The target was a bacterial cupin domain-containing protein. The site combined a strand surface, carrying both hydrophobic and basic side chains, with a neighbouring loop.

Target sequence: METNPTERKSNNSTPLRPEGERDLDAPMVTMDLFSLKTQIKEEESYKNSDRNAITIFKSEGMRIVLVALHEGAEMKTHKAPGMISVQVLEGHISFKTDQKTADRTTGQMLVLHAGIPHSVIAKTESVFLLTLSLKTESN

Starting nanobody (VHH): QVQLVESGGGLVQPGRSLRLSCAASGYNFADSEMAWYRQAPGKQRELVASIDIYGATEYADSVKGRFTISRDNGKNTVYLQMNSLKPEDTAVYYCNVDGKKYWGQGTQVTVSS

Folding the sequences together gives this model.
């Protein structure tokens, strides 16, 4: 079995991440999504772009990301490497696959299996929580 | 075929800034996690920063607060803004796609007085 050579263990404060140190893969990771929703919109990357994203948790088997999109911003068609859930914390997104379009607003969510091409457009300024479930290889 | 071309390296004094660029082609850039690695003489190549398909970033402890990775999917380009450079940042910097299969030729960054 090959070991993962990744050296990253934390997502410490940067000019674009002014909050204190965070350990993304400790035995228990806690986050305040209310505070992070405010922070993600205040960062310069959000002011200088159509979006921003913050990694909340990252391990071999799971990744959790908070995403903010300005109104009209589009995440063009792409595929995720694992099963995802998308939970809307604020706003209105249109989530599109070849088979279906799902409009989701605050408190609504969806789940999509891995490898299905999809796109996202923010019909209003939106914040959503994305959870990736990743298969870990073992033999 | 995948091509990665790094640029923006050079010789700078400590405390100064550089911005590296990596132009990518030959694959669907939007589907790929991008990263910067560096290799100093006599050392192994180490991860500096990564950015996933959602724009979420991660940094090595040694560069936190000083370096910023970003991407422009419209230009198929990933950037590394390096501020407050130190002599220990001296290395060849490489961009990378989806782990480690495809590498550019690298760009030299030298920080010295």
């Amino acid at each position: 079995m090959e070991t993962n050579p990744t050296e990253r263990k934390s997502n410490n404060s940067t000019p674009l991440r002014p909050e204190g140190e965070r350990d993304l893969d400790a035995p228990m990771v806690t986050m305040d999504l209310f505070s992070l929703k405010t922070q993600i919109k205040e960062e310069e990357s959000y002011k200088n772009s159509d979006r921003n994203a913050i990694t909340i948790f990252k391990s071999e088997g799971m990744r959790i990301v908070l995403v903010a999109l300005h109104e009209g911003a589009e995440m063009k068609t792409h595929k995720a490497p694992g099963m995802i859930s998308v939970q809307v914390l604020e706003g209105h997104i249109s989530f599109k696959t070849d088979q279906k379009t799902a409009d989701r607003t605050t408190g609504q969510m969806l789940v999509l299996h891995a490898g299905i091409p999809h796109s996202v457009i923010a019909k209003t300024e939106s914040v959503f929580l994305l959870t990736l479930s990743l298969k870990t290889e073992s033999n | 075929q995948v091509q990665l071309v790094e640029s923006g390296g050079g010789l700078v004094q400590p405390g100064r800034s550089l911005r590296l660029s990596c132009a990518a082609s030959g694959y669907n850039f939007a589907d790929s996690e991008m990263a910067w690695y560096r290799q100093a003489p006599g050392k192994q190549r180490e991860l500096v920063a990564s950015i996933d398909i959602y724009g979420a970033t991660e940094y090595a402890d040694s560069v936190k607060g000083r370096f910023t990775i970003s991407r422009d999917n419209g230009k198929n380009t990933v950037y590394l803004q390096m501020n407050s450079l130190k002599p220990e940042d001296t290395a060849v910097y490489y961009c990378n796609v989806d782990g480690k299969k495809y590498w550019g030729q690298g760009t030299q960054v030298t920080v010295s007085s």

All structures and binding outcomes here were computed, not measured. Numbering runs sequentially along each chain and follows no antibody scheme, and every edit is in the binder.

At the start, the binder's CDR1 used Asp31 to hydrogen-bond to the backbone of target Lys79, and Glu33 to form salt bridges with target Lys58 and Arg63. In CDR2, Asp52 paired with target Arg63 and Glu58 with target Lys58. Binder Ile53 rested against target His78, Tyr54 against target Met75 and Leu130, and Ala56 against target Ala53.

For the first mutant, Tyr54Met/Ala56Trp/Lys100Trp, predicted binding strength shrank. It replaced both CDR2 residues' packing side chains, along with a CDR3 lysine that had no stable contact. No reliable pose emerged, so the lost ring and the added bulk could not be judged separately.

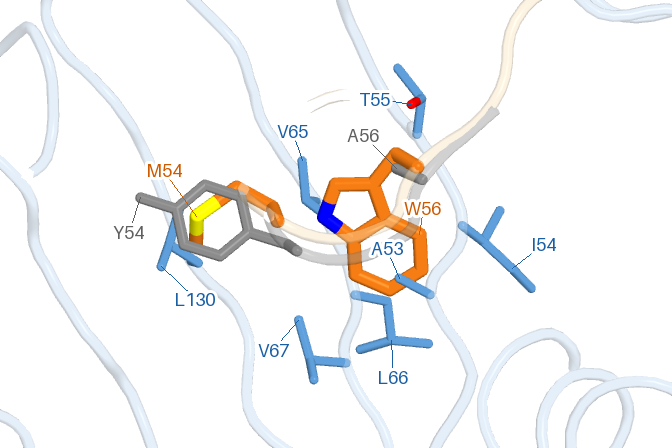
Tyr54Met and Ala56Trp laid onto the earlier pose, with old side chains gray, new ones orange, and target residues including Ala53, Val65 and Leu130 blue. Throughout, dashed lines are the polar contacts of just the one model drawn; the text counts only contacts that most of the models share.

For Ala30Asn/Thr57Pro, binding was expected to be stronger than the starting design's, and this became the working design. Ala30 had only grazed target His78, whereas Asn30 lay against it and hydrogen-bonded to the backbone of target Thr77. An amide suits exposed loop backbone because it can both donate and accept hydrogen bonds. The pose moved, and binder Asp31 gained packing and a salt bridge with target Lys79. Position 57 stayed peripheral, though proline could have helped by stiffening CDR2.

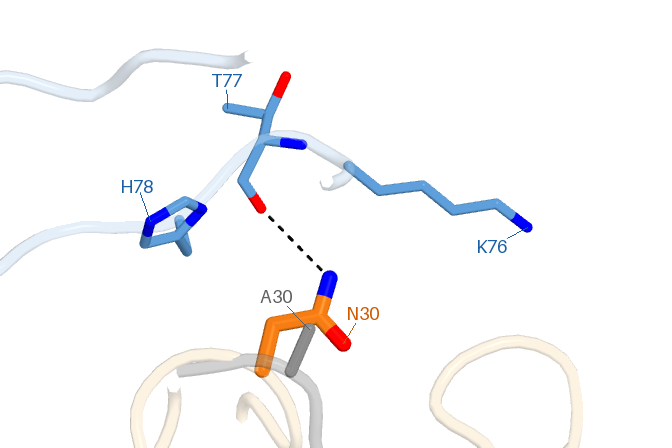
Ala30Asn beside target Lys76, Thr77 and His78.

Asp52Glu was modelled next, and it appeared to impair binding severely. Asp52 had formed a salt bridge with target Arg63, and the mutant could not be placed with confidence. Since the charge was unchanged, the extra methylene probably spoiled the fit.

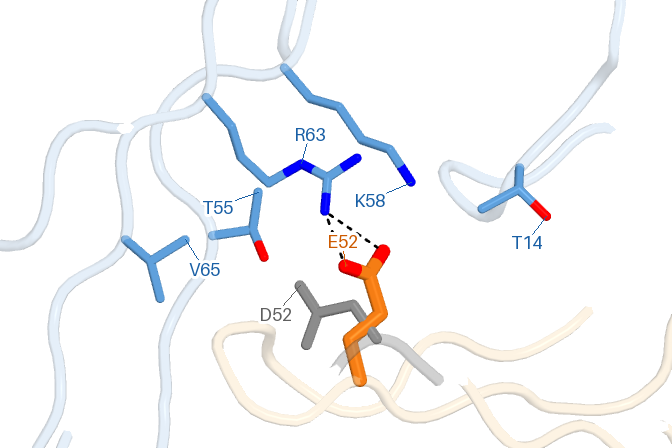
Asp52Glu with target Lys58, Arg63 and Val65.

The Tyr54Ile/Glu58Arg/Asn96Tyr mutant was predicted to bind far worse, and it had no dependable pose. Tyr54 had been lying against target Val65 and Leu130, Glu58 only brushed the target, and Asn96 had no regular partner. Losing the ring or adding positive charge near a basic surface could each have hurt.

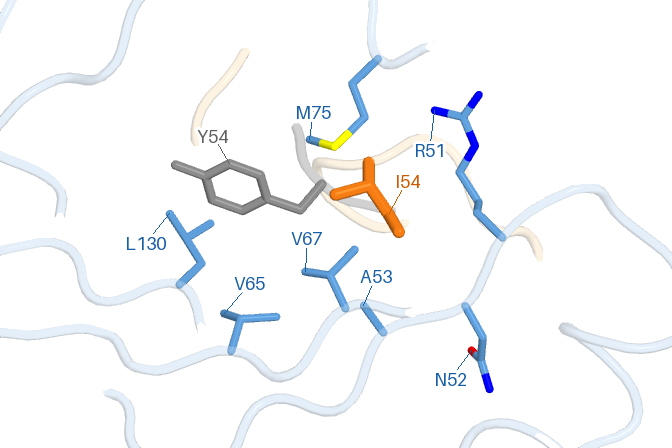
Tyr54Ile among target Val65, Val67, Met75 and Leu130.

Asn30Gln/Tyr54Met underperformed the working design by a wide margin in the prediction, leaving no trustworthy complex. The longer glutamine may have overshot the backbone of target Thr77, and flexible methionine may have covered target Val65 and Leu130 less well than a flat ring.

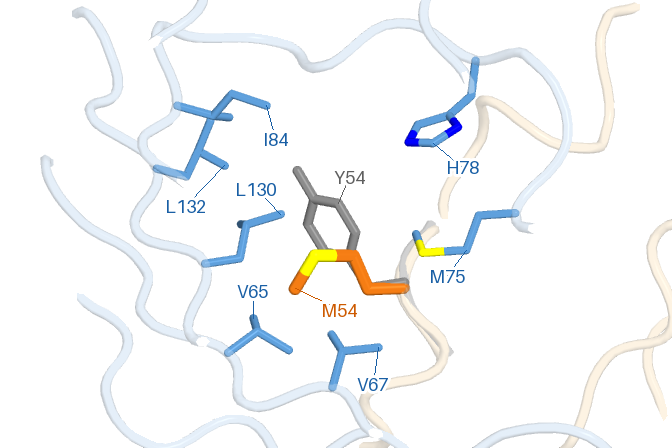
Tyr54Met laid onto the earlier pose, near target Val65, Met75 and Leu130.

For Glu58Thr, computed binding strength fell. Glu58 had skimmed target Thr14 and Thr55, while Thr58 held no lasting contact in a shifted pose. Such light contacts hardly explain the drop, although the acid may have offered longer-range attraction to the basic site.

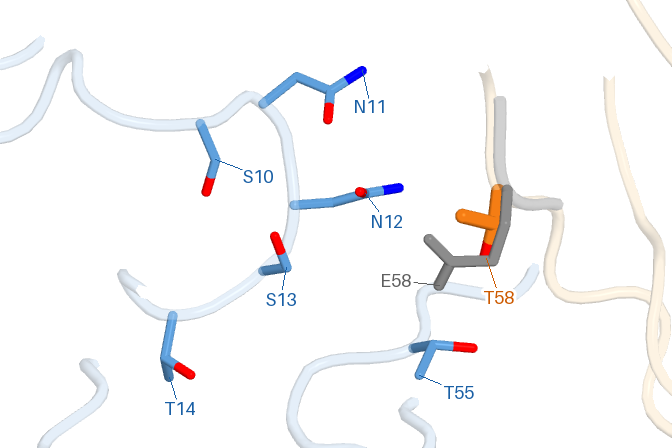
Glu58Thr near target Thr14 and Thr55.

For Gly55Ile/Tyr59His, expected binding was far weaker than the working design's. Gly55 had just reached target Ala53, and Tyr59 had no consistent partner. A beta-branched residue might have strained CDR2, but the pose was too uncertain to interpret and neither edit was tested alone.

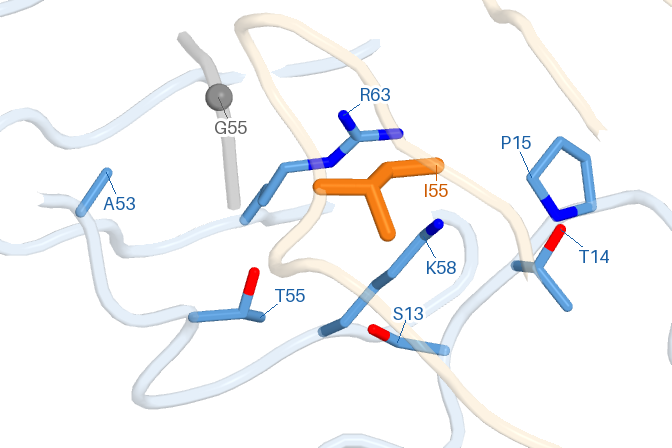
Gly55Ile laid onto the earlier pose, near target Ala53, Thr55 and Arg63.

Modelling Asp31Ser/Ser32Asn/Gly99Asp suggested a large loss of binding. Ser31 kept the hydrogen bond to the backbone of target Lys79 but gave up the packing and salt bridge. The binder also shifted, and its Asn30 lost the bond to target Thr77. Positions 32 and 99 had no stable contacts before or after, though indirect effects remained possible.

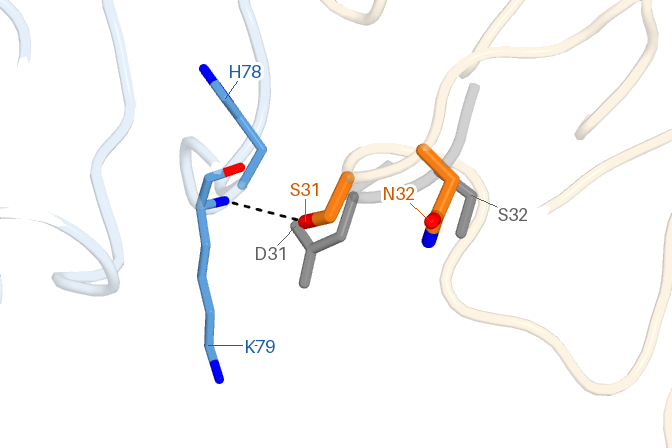
Asp31Ser and Ser32Asn beside target His78 and Lys79.

The Asn30Ser/Tyr54Ile mutant bound much worse, according to the prediction, and found no convincing pose. Serine may have been too short to reach target Thr77, and isoleucine may have fitted poorly over target Val65 and Leu130.

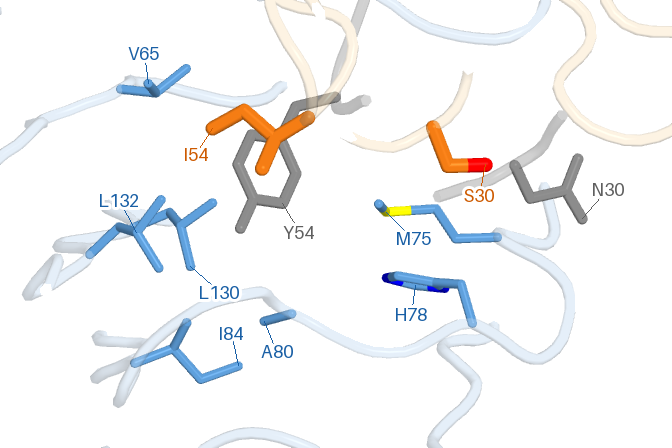
Tyr54Ile and Asn30Ser with target Val65, Met75, His78 and Leu130.

Tyr54Trp/Glu58Gln fell far short of the working design in predicted binding. It enlarged the ring facing target Val65 and Leu130 and neutralised the acid at binder position 58. Keeping an aromatic residue was not enough in this combination, and with no credible pose the cause stayed open.

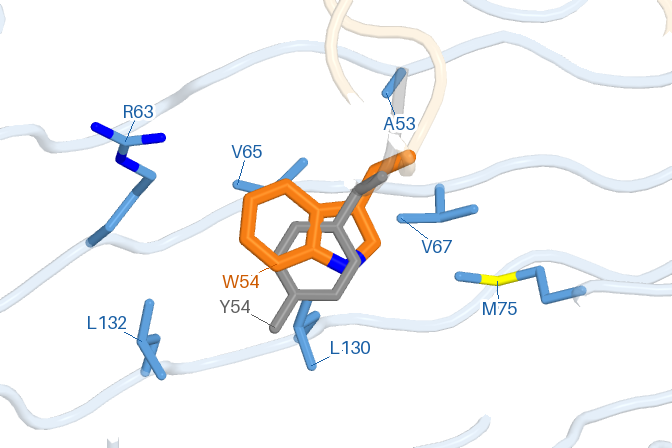
Tyr54Trp among target Val65, Val67, Met75 and Leu130.

For Gly55Tyr, predicted binding strength grew, and the edit joined the working design. Where glycine had scarcely met target Ala53, tyrosine settled against target Arg51. Aromatic rings suit arginine because they can lie along its aliphatic stem or its flat, charged head. That gain apparently outweighed a shift in which binder Ala56 lost its packing against target Ile54 and Thr55. It also showed that position 55 did not require glycine.

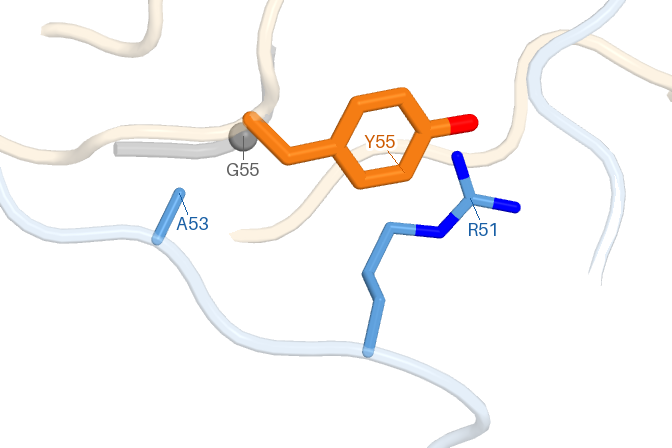
Gly55Tyr beside target Arg51 and Ala53.

For Asn28Asp/Asp31Ser/Glu33Asp, binding was expected to exceed the working design's, and all three edits were carried forward. Asp28, like the asparagine before it, only brushed target Lys79. Ser31 lost the salt bridge to that lysine but kept the backbone hydrogen bond and packing, while the shorter Asp33 still paired with target Arg63. Binder Tyr54 also picked up contact with target Met75. No single edit could be credited, but Asp31Ser had now appeared in both a losing and a winning combination, so its companions or background evidently mattered.

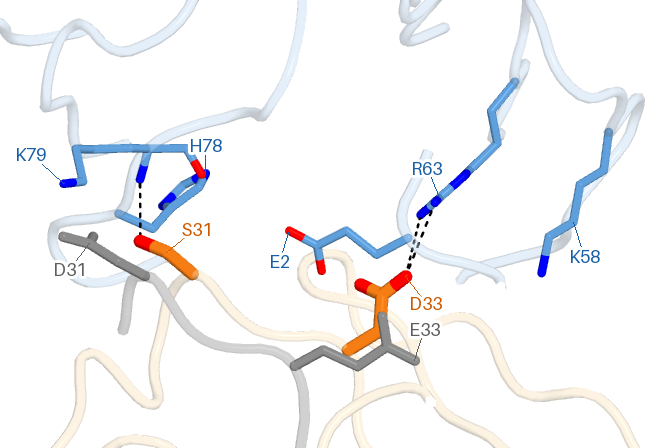
Asp31Ser and Glu33Asp with target Lys58, Arg63, His78 and Lys79.

Tyr55Asp/Gly99Ser was modelled on this new background and appeared to weaken binding greatly. In a shifted pose, Asp55 still lay against target Arg51 and even added a salt bridge, while position 99 remained without a firm contact. The contacts alone did not explain the loss. Perhaps the ion pair, which costs desolvation, could not replace a broad aromatic surface.

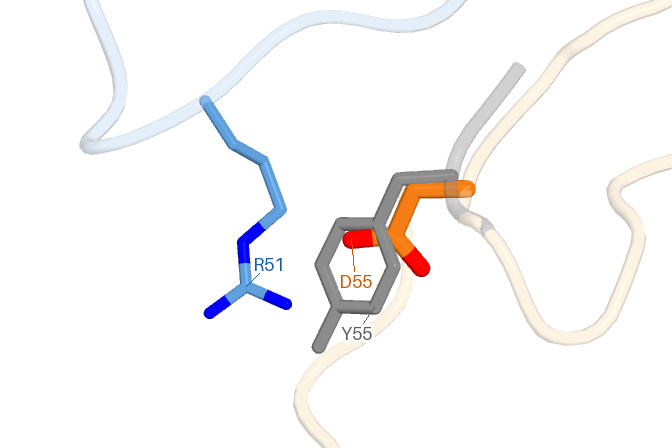
Tyr55Asp beside target Arg51.

The Asn30Ala/Met34Glu/Tyr55Gly mutant was computed to bind far worse. The pose changed, Ala30 merely grazed target Thr77 and His78, and Gly55 traded the packing against target Arg51 for a faint touch on target Ala53. Position 34 had no stable target contact either way, but it usually points into a nanobody's core, where a charge would be costly.

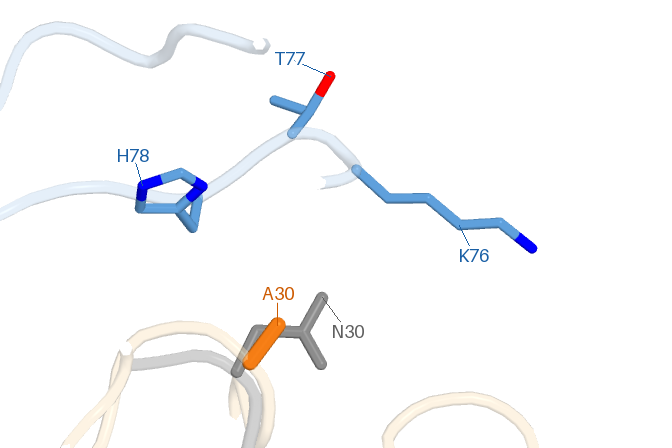
Asn30Ala beside target Lys76, Thr77 and His78.

Ser32Asn/Asp98Val performed much like the working design in the prediction and was not kept. The pose moved, but neither the CDR1 position nor the CDR3 position engaged the target consistently before or after.

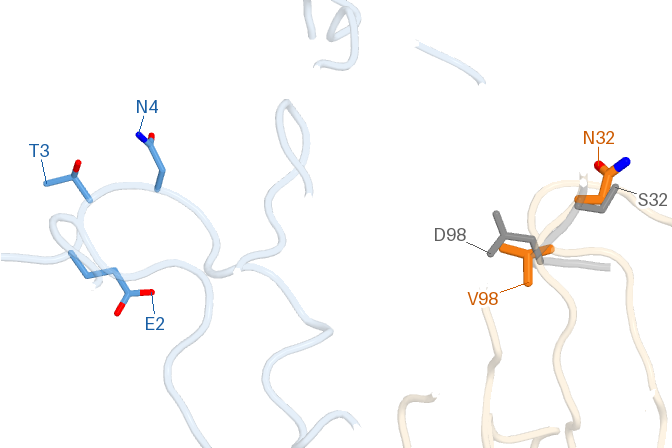
Asp98Val and Ser32Asn with target Glu2, Thr3 and Asn4.

For Asp98Val alone, predicted binding strength stayed about level, and the working design was unchanged. Despite another shift, neither side chain held on to the target, which suggested that this position contributed little.

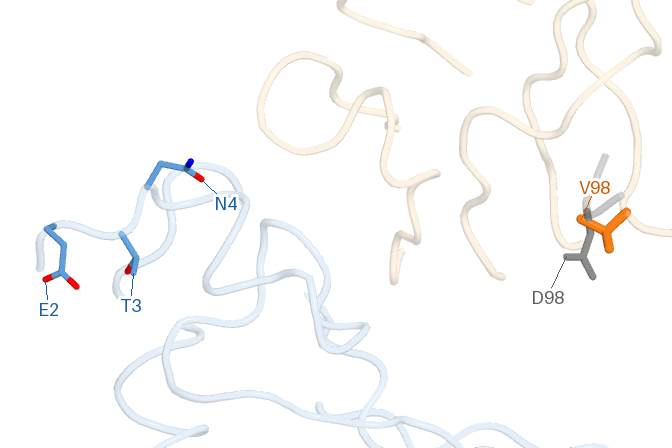
Asp98Val with target Glu2, Thr3 and Asn4.

The best design overall carried Asn28Asp, Ala30Asn, Asp31Ser, Glu33Asp, Gly55Tyr and Thr57Pro. It was predicted to bind far better than the start, with a confidently modelled interface.

Final sequence: QVQLVESGGGLVQPGRSLRLSCAASGYDFNSSDMAWYRQAPGKQRELVASIDIYYAPEYADSVKGRFTISRDNGKNTVYLQMNSLKPEDTAVYYCNVDGKKYWGQGTQVTVSS

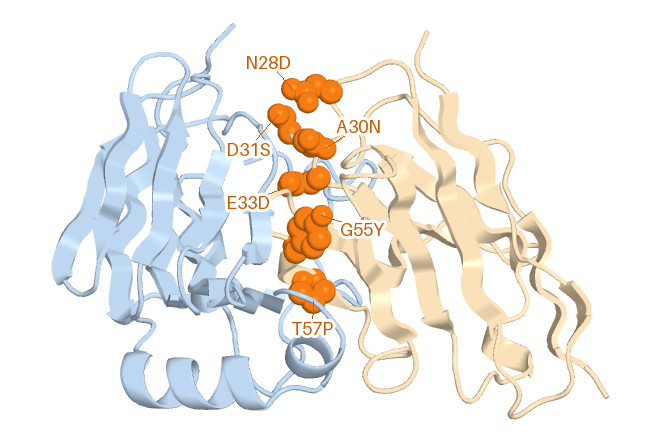
The whole final complex, with the target pale blue, the binder pale orange, and side chains that differ from the start as orange spheres.

The predictions favoured a binder that worked through CDR1 and CDR2. Against the target's loop, they favoured compact polar side chains, with binder Asn30 bonding to the backbone of target Thr77 and resting on His78, and serine or aspartate at binder position 31 holding target Lys79. The basic patch suited acids, with binder Asp33 and Asp52 on target Arg63 and binder Glu58 paired with target Lys58 in the final model. Packing came from binder Tyr54 over target Val65, Met75 and Leu130, binder Tyr55 against target Arg51, and the small binder Ala56 against target Ala53.

The clearest things to avoid were lengthening binder Asp52 and replacing Glu58 with threonine, since each lowered predicted binding on its own. Every mutant that replaced binder Asn30, Tyr54 or Tyr55 also fared worse, though always alongside other edits. The predictions therefore favoured keeping that amide and both rings, even where a replacement offered a new salt bridge.